# Fitting an antibody to a NIPSNAP domain surface

A short proline-containing loop, flanked by helices rich in charged side chains, forms the surface that this antibody covers. The target is a NIPSNAP domain-containing protein from Actinomycetes, and the binder is an Fv made of heavy chain (HC) and light chain (LC) variable domains. Every structure and binding outcome here is computed, and none comes from an experiment.

Target sequence: MSMIKIKVSRVRPEKVDRLKAWLAEGMRRADEIRETFVNEGVTHEQGLLLSTADGPVFVYVVECADYEAAAKAFRDSPFPIDAEHKAVLAEVLDGEVEAPLLLDVRL

Starting design: VH: QVQLVQSGAEVKKPGASVKVSCKASGYTFTDYAINWMRQAPGQGLEWMGWINPNTRVTKYADKFQGRVTFTLDTSISTAYMELSRLRSDDTAVYYCARQDTSSNDLDYWGQGTLVTVSS VL: DVVMTQSPLSLPVTLGQPASISCRSSQSPSFDNGIAYLHWYLQKPGQSPQLLIYKASNRASGVPDRFSGSGSGTDFTLKISRVEAEDVGVYYCMQSRRYPFTFGQGTKLEIK

Structure prediction before any mutation:
Amino acid sequence: MSMIKIKVSRVRPEKVDRLKAWLAEGMRRADEIRETFVNEGVTHEQGLLLSTADGPVFVYVVECADYEAAAKAFRDSPFPIDAEHKAVLAEVLDGEVEAPLLLDVRL
Amino acid sequence: QVQLVQSGAEVKKPGASVKVSCKASGYTFTDYAINWMRQAPGQGLEWMGWINPNTRVTKYADKFQGRVTFTLDTSISTAYMELSRLRSDDTAVYYCARQDTSSNDLDYWGQGTLVTVSS
Amino acid sequence: DVVMTQSPLSLPVTLGQPASISCRSSQSPSFDNGIAYLHWYLQKPGQSPQLLIYKASNRASGVPDRFSGSGSGTDFTLKISRVEAEDVGVYYCMQSRRYPFTFGQGTKLEIK
Repeated sequence: MSMIKIKVSRVRPEKVDRLKAWLAEGMRRADEIRETFVNEGVTHEQGLLLSTADGPVFVYVVECADYEAAAKAFRDSPFPIDAEHKAVLAEVLDGEVEAPLLLDVRL
Repeated sequence: QVQLVQSGAEVKKPGASVKVSCKASGYTFTDYAINWMRQAPGQGLEWMGWINPNTRVTKYADKFQGRVTFTLDTSISTAYMELSRLRSDDTAVYYCARQDTSSNDLDYWGQGTLVTVSS
Repeated sequence: DVVMTQSPLSLPVTLGQPASISCRSSQSPSFDNGIAYLHWYLQKPGQSPQLLIYKASNRASGVPDRFSGSGSGTDFTLKISRVEAEDVGVYYCMQSRRYPFTFGQGTKLEIK
């Protein structure tokens, strides 16, 4: 029923602290984030920052029933915290990393 | 061109309910939240809440929680606001407006619906 | 609630002259990167409000260049470089960062 979607993006190196600050803000505003989960059909999300030889990478992991619906709900979201989130991502991210799904095994 | 057209003026007695409609055209109705505001005669604007037509999720201003209900008929691109247990201080012009998805501003407004509550 | 305080509440202006309207918020509507969820509306006599400026400084589609917005923190300003007769009405600022969304009390602009 639920699925896991993983999105991988390059982070502008000079914006790493900005991204970390935003994620910390999200942890402080977790009740607001949980409200958006009802709108998106999301049950769990995680954000990870990787240090790699080719620069910082942001990995977004989300558990939901339907990722395309969740993505649309996020894009069209009337929640102020989602507008802030989109603005931060536009500021700090520097393109997607291609990560083809090569193994997907379920019960 | 985006347009929001509201239902006509209403006269109600205290204790009754009123339901105002807001019909959208010129855009994909399910892509934008509809906000509701009111403006008492000679007064400023007051936000009542919003409904997301895509997900049917609602947010109500605390002041109206328990008295206001937002609903939809997506087949005719129409949002509704129902306010119950009306009081004379609910006399106002009620507006619907579309909320932009990135800036959270209210970019297109309906023409307003006067609701008069008098004994 | 975030209280939005406008000044002045009444603004008589001579045609062709500049006008300036202040909006102060009790809590900043700005996000950490300086983006402000602060918007300006004009309600002309007998009409519904119309969006003039969004995110403090961006003109909405079709709004003349004589309108400009600025500000940061808790202090925001709407300016009209040369007032025209069609600019008469009540101007409202609004914040949409925190619930409930709140409006200023309005500034009535009149031609004297």

Binder residues carry HC or LC, and residues without a prefix belong to the target. Numbering runs sequentially along each chain and follows no antibody scheme. Each round mutates the incumbent, the best design so far, and is compared with it.

## Around the Pro78 to Pro80 loop

Do HC Thr30Ser and HC Trp50Tyr together do anything to binding? Yes, they are predicted to weaken it greatly. In the incumbent, HC Trp50 in CDR-H2 rests against the target's Pro78 and Phe79, while HC Thr30 in CDR-H1 only grazes Lys72 and Asp76. The variant cannot be placed reliably on the target. A smaller ring may cover the loop less well, but neither mutation is tested alone.

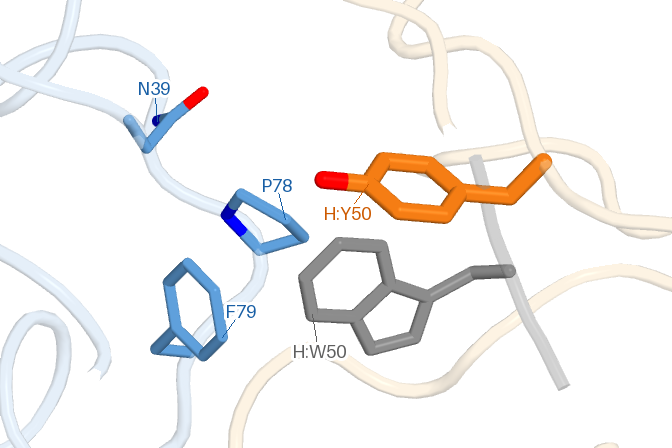
HC Trp50Tyr is shown with target Asn39, Pro78 and Phe79, with the old side chain gray, the new one orange and the target's residues blue. Here and below, any dashes link polar atoms that lie close in one sampled model; some don't hold up in repeat predictions, and the text doesn't count them.

Is LC Tyr37Glu predicted to strengthen or weaken binding? Neither, as predicted binding stays about the same. This CDR-L1 tyrosine lies against Ala83 and Glu84, whereas glutamate finds no lasting partner. LC Phe31 picks up contact with Ala83, which may offset the loss, although LC Asp32 now sits near the similarly charged Glu84. The tyrosine stays.

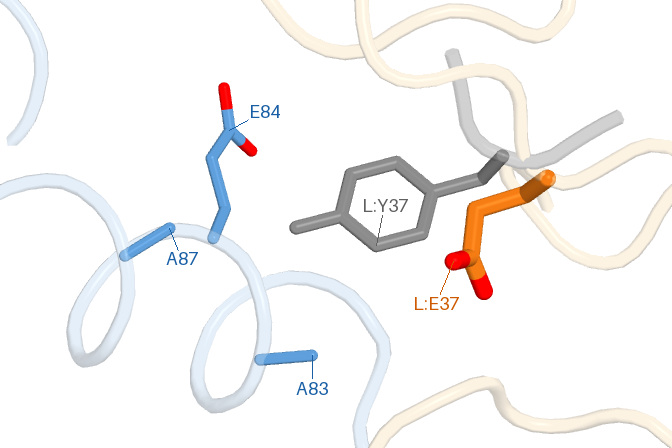
LC Tyr37Glu is shown with target Ala83, Glu84 and Ala87.

Would one expect HC Asn54Met with LC Ser96Asp to bind less well than the incumbent? Yes, much weaker binding is expected. HC Asn54 in CDR-H2 skims Lys72 and Ala73, and LC Ser96 in CDR-L3 just reaches Pro80. Such light contacts do not explain the drop, and the variant gives no trustworthy pose to inspect. A charge beside the nonpolar proline is one possible cost.

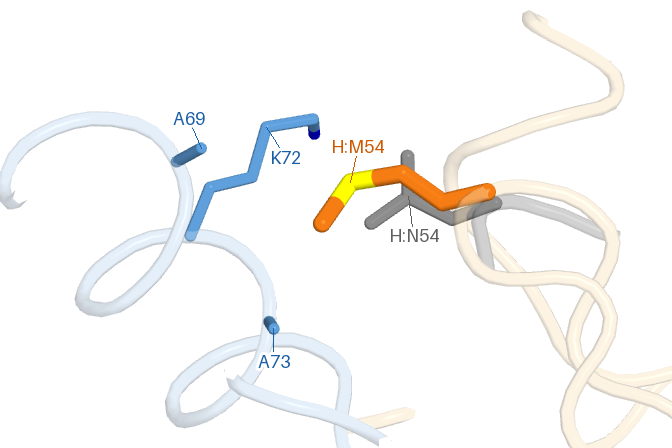
HC Asn54Met is shown with target Ala69, Lys72 and Ala73.

## The charged patch at Lys72, Asp76 and Lys86

Does HC Thr101Asp with HC Ser102Ile retain, exceed or fall short of the incumbent's binding? It is predicted to retain it. HC Thr101 in CDR-H3 leans on Asp76 and hydrogen bonds through its own backbone to Lys86. Aspartate keeps both contacts and adds a salt bridge to Lys86, but brings its negative charge close to Asp76. The isoleucine trades serine's faint touch on Ala83 for packing against Lys86. Attraction and repulsion may cancel, and neither mutation is kept.

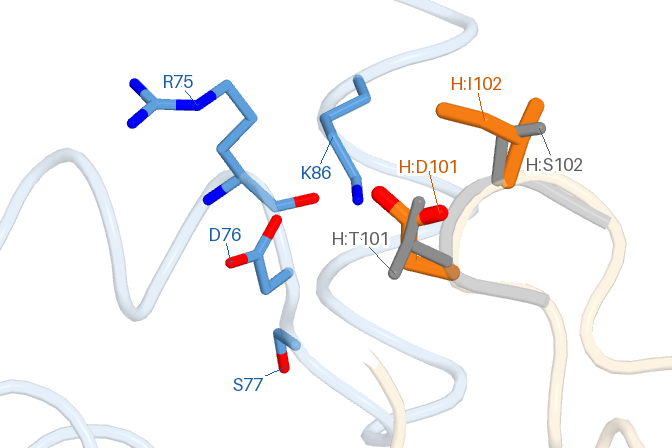
HC Thr101Asp and HC Ser102Ile are shown with target Arg75, Asp76, Ser77 and Lys86.

Does HC Thr101Glu change binding at all? Not really, it is predicted to be neutral. Glutamate still meets Asp76, but the backbone hydrogen bond to Lys86 disappears and no salt bridge replaces it. The site seems to tolerate an acid without rewarding it, and the incumbent stands.

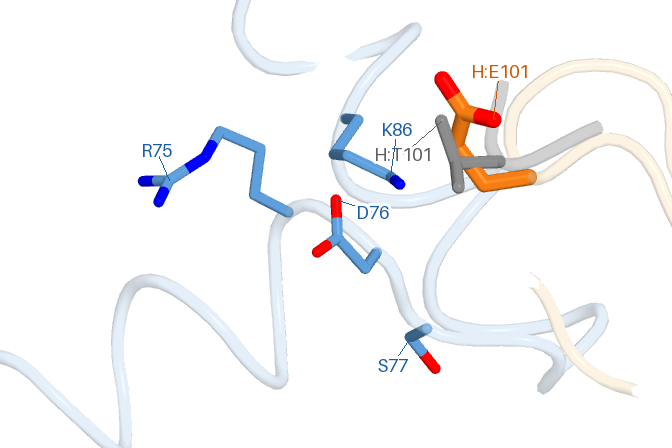
HC Thr101Glu is shown with target Arg75, Asp76, Ser77 and Lys86.

Should HC Asp31Ser make binding stronger or weaker? Neither, since computed binding hardly moves. This CDR-H1 aspartate forms a salt bridge with Lys72 but also sits near the negative Asp76. Serine only brushes the two. Giving up an attraction and a repulsion together plausibly comes out even, and the aspartate remains.

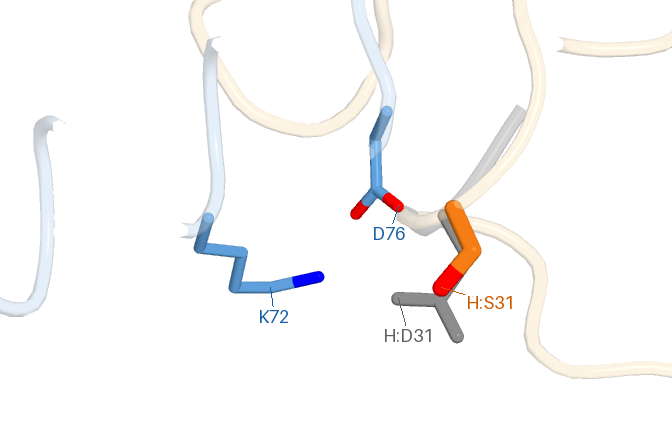
HC Asp31Ser is shown with target Lys72 and Asp76.

## Where CDR-H2 and CDR-L3 meet the target

Would HC Asn54Ala with LC Tyr99Ile be expected to bind less well than the incumbent? No, comparable binding is expected. Alanine gives up the marginal contacts of HC Asn54 with Lys72 and Ala73. In CDR-L3, isoleucine sits against Pro80 as the tyrosine does, which suggests that nonpolar contact there need not come from a ring. Neither mutation is carried forward.

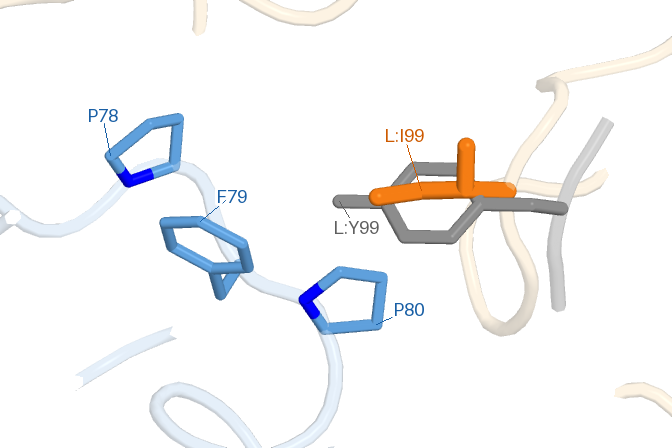
LC Tyr99Ile is shown with target Pro78, Phe79 and Pro80.

Does HC Thr55Phe match, beat or fall short of the incumbent? Its predicted binding falls far short. HC Thr55 in CDR-H2 fits against Asn39 and hydrogen bonds to it. With phenylalanine, no dependable binding pose emerges. The ring lacks a hydroxyl and needs much more room, so crowding and a lost polar contact are both reasonable suspects.

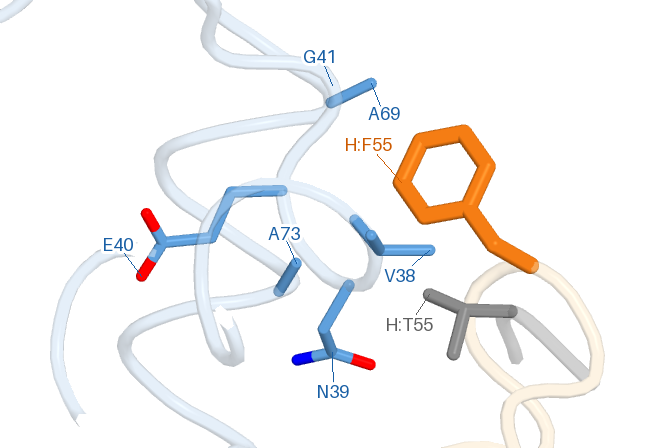
HC Thr55Phe is shown with target Val38, Asn39, Glu40, Gly41, Ala69 and Ala73.

## The helices flanking the loop

Does HC Thr101Ser have any effect on binding? Yes, it is predicted to strengthen it. Serine preserves the contact with Asp76 and the backbone hydrogen bond to Lys86, and adds a hydrogen bond to the backbone of Arg75. Without threonine's methyl group, the hydroxyl may be freer to turn toward that backbone. It can also donate a hydrogen bond, which the charged acids tried here cannot. This variant becomes the incumbent.

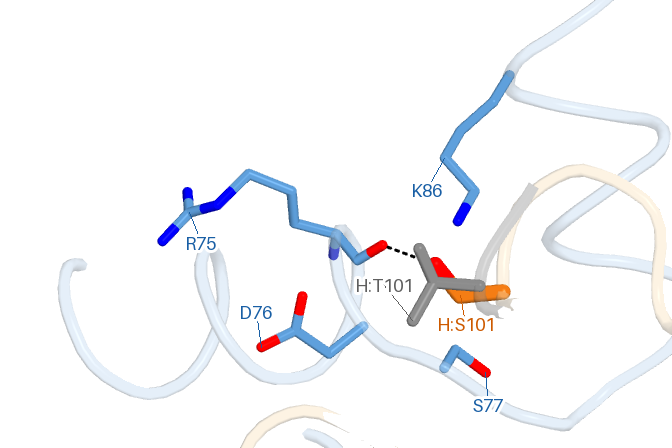
HC Thr101Ser is shown with target Arg75, Asp76, Ser77 and Lys86.

Are HC Ala33Met and LC Ile35Trp together predicted to strengthen or weaken binding? They are predicted to weaken it sharply. HC Ala33 in CDR-H1 sits directly against Pro78, and LC Ile35 in CDR-L1 lightly touches Ala87. Both replacements are larger, and the variant's position on the target is uncertain. Either could crowd the interface, and this round cannot separate them.

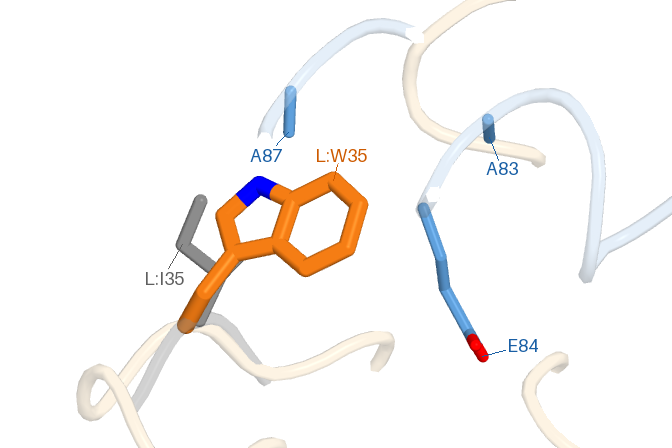
LC Ile35Trp, overlaid on the incumbent's pose, is shown with target Ala83, Glu84 and Ala87.

Would one anticipate weaker binding from HC Ser102Asp? No, the prediction is for better binding. Serine at this CDR-H3 position hardly reaches Ala83 and Lys86, whereas aspartate forms a salt bridge with Lys86. LC Tyr37 also gains a hydrogen bond to the backbone of Glu84. Unlike aspartate at HC 101, this one reaches the lysine without coming close to Asp76, which probably makes it the better place for the charge. It joins HC Ser101 in the incumbent.

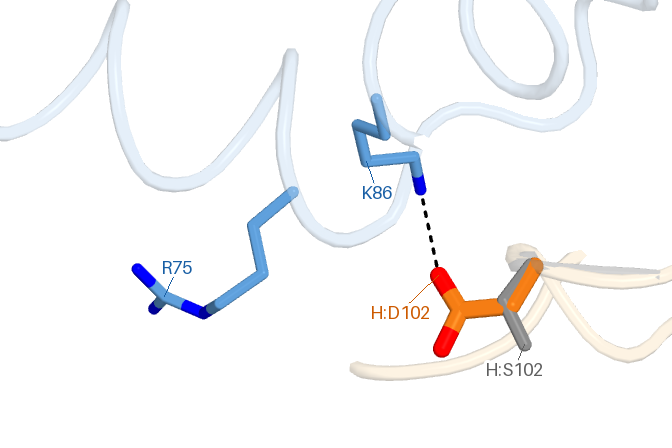
HC Ser102Asp is shown with target Arg75 and Lys86.

## The N-terminal helices and the rim

Does HC Asp31Glu with LC Phe31Val keep, surpass or fall below the incumbent's binding? It keeps about the same predicted binding. The longer acid loses the salt bridge to Lys72 and only grazes that residue and Asp76. In CDR-L1, LC Phe31 contacts Trp22, Glu84 and Val88, while valine reaches only Glu84. The contacts do not explain why these losses cost so little. The incumbent is unchanged.

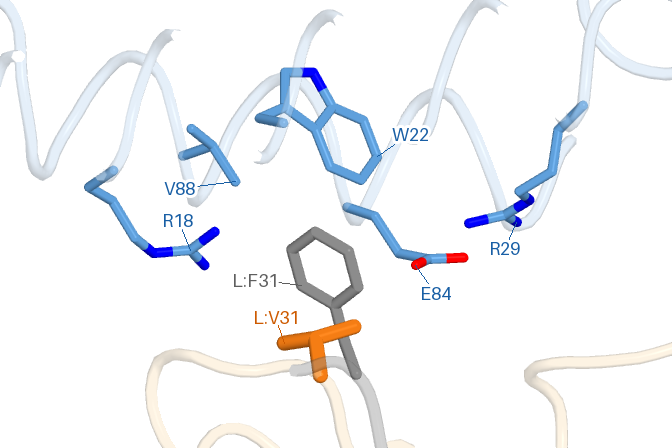
LC Phe31Val is shown with target Arg18, Trp22, Arg29, Glu84 and Val88.

Do HC Val57Gln and HC Asn104Ile make any difference? Yes, together they strengthen predicted binding. HC Val57 in CDR-H2 offers only packing, against Val38 and Asn39. Glutamine lies against Asn39 and Phe79 and hydrogen bonds to the backbone of Glu35 and Asn39. In CDR-H3, HC Asn104 hovers at the edge of Pro78, Phe79, Pro80 and Ala83, while isoleucine settles onto the nonpolar Pro80 and Ala83.

Elsewhere, LC Tyr37 loses a hydrogen bond to the backbone of Ala83, and LC Asp32 comes near the negative Glu25. The gains appear to outweigh these costs, though neither mutation can take sole credit. Both are carried forward.

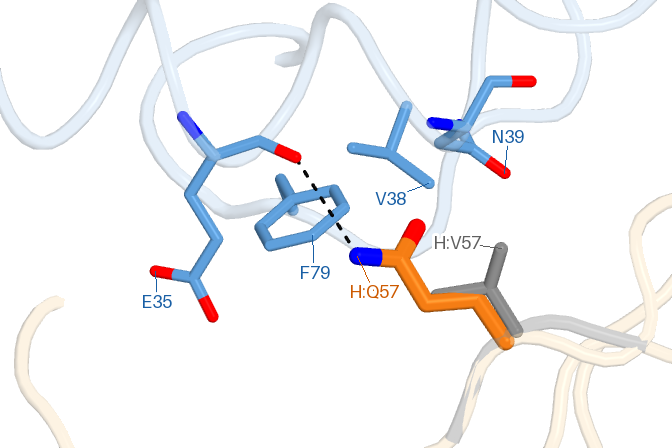
HC Val57Gln is shown with target Glu35, Val38, Asn39 and Phe79.

Is HC Thr30Tyr with HC Gln57Arg likely to tighten or loosen binding? It is predicted to loosen it by a wide margin. Arginine rests on Val38, giving up glutamine's hydrogen bonds and its packing with Asn39 and Phe79. Tyrosine loses threonine's slight contact with Lys72, while LC Tyr99 gains a hydrogen bond to the backbone of Pro78. The lost glutamine contacts are a plausible cause, but the tyrosine may contribute. Both mutations are dropped.

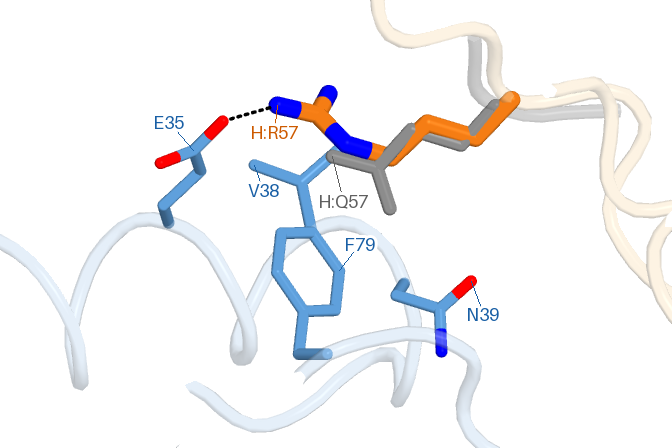
HC Gln57Arg is shown with target Glu35, Val38, Asn39 and Phe79.

Would one expect HC Leu106Phe with LC Ile35Pro to bind less well than the incumbent? No, stronger binding is expected. Neither side chain at HC 106 in CDR-H3 makes steady contact with the target, but LC Pro35 packs against Ala87, which isoleucine only skims. LC Phe31 leaves Glu84 and gains Arg18 and Ala21, and LC Asp32 exchanges its closeness to Glu25 for a salt bridge with Arg18. Proline may reshape CDR-L1, although an indirect effect of HC Phe106 is also possible. Both are kept.

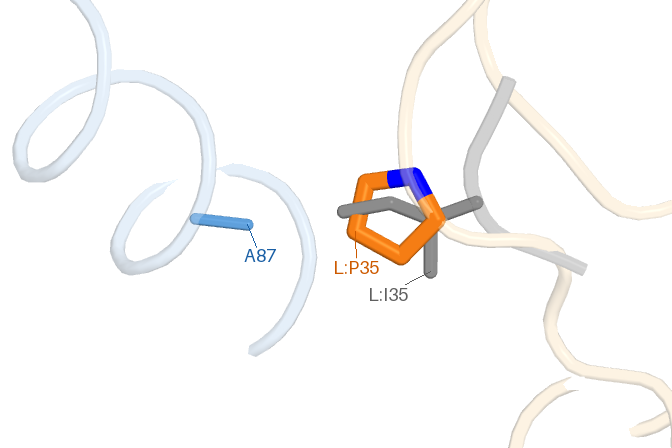
LC Ile35Pro is shown with target Ala87.

## The interface as a whole

That variant is the best of the series, with a confidently modelled interface and far better predicted binding than the start. It carries HC Val57Gln, HC Thr101Ser, HC Ser102Asp, HC Asn104Ile, HC Leu106Phe and LC Ile35Pro.

Final design: VH: QVQLVQSGAEVKKPGASVKVSCKASGYTFTDYAINWMRQAPGQGLEWMGWINPNTRQTKYADKFQGRVTFTLDTSISTAYMELSRLRSDDTAVYYCARQDSDSIDFDYWGQGTLVTVSS VL: DVVMTQSPLSLPVTLGQPASISCRSSQSPSFDNGPAYLHWYLQKPGQSPQLLIYKASNRASGVPDRFSGSGSGTDFTLKISRVEAEDVGVYYCMQSRRYPFTFGQGTKLEIK

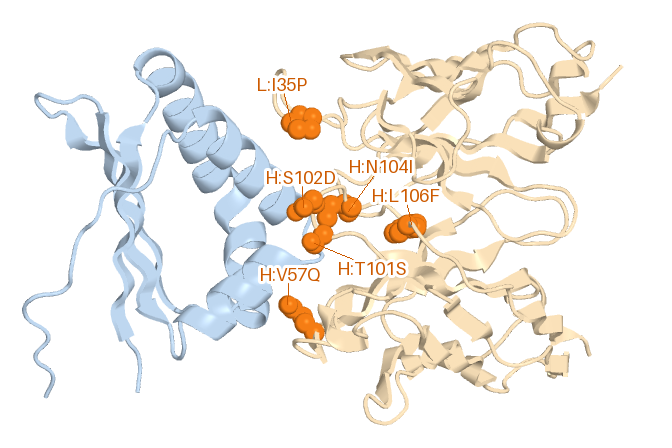
The whole final complex is shown with the target pale blue, the binder pale orange and the side chains that differ from the start as orange spheres.

The predictions favor a largely nonpolar cradle for the target's Pro78 to Pro80 loop, built from small HC Ala33, broad HC Trp50, HC Ile104, LC Tyr99 and LC Phe101. Around it, they favor neutral polar side chains that reach the target's backbone: HC Gln57 at Glu35, HC Gln99 at Pro78 and HC Ser101 at Arg75.

Charges seem most useful where they meet a partner without a like charge alongside, as HC Asp102 does with Lys86. HC Lys59 pairs with Glu35, and LC Arg97 with Glu25 and Glu84, though it also lies near Arg29. At the rim, the favored CDR-L1 sets LC Pro35 on Ala87 and LC Asp32 against Arg18. HC 31, LC 31, LC 37 and LC 99 tolerate the replacements tried.

The predictions give no reason to put an acid at HC 101, and they argue clearly against a bulky ring at HC 55. Tyrosine at HC 50, arginine at HC 57, aspartate at LC 96, changes at HC 30 and extra bulk at HC 33, HC 54 or LC 35 also call for caution, though each is seen only alongside another mutation.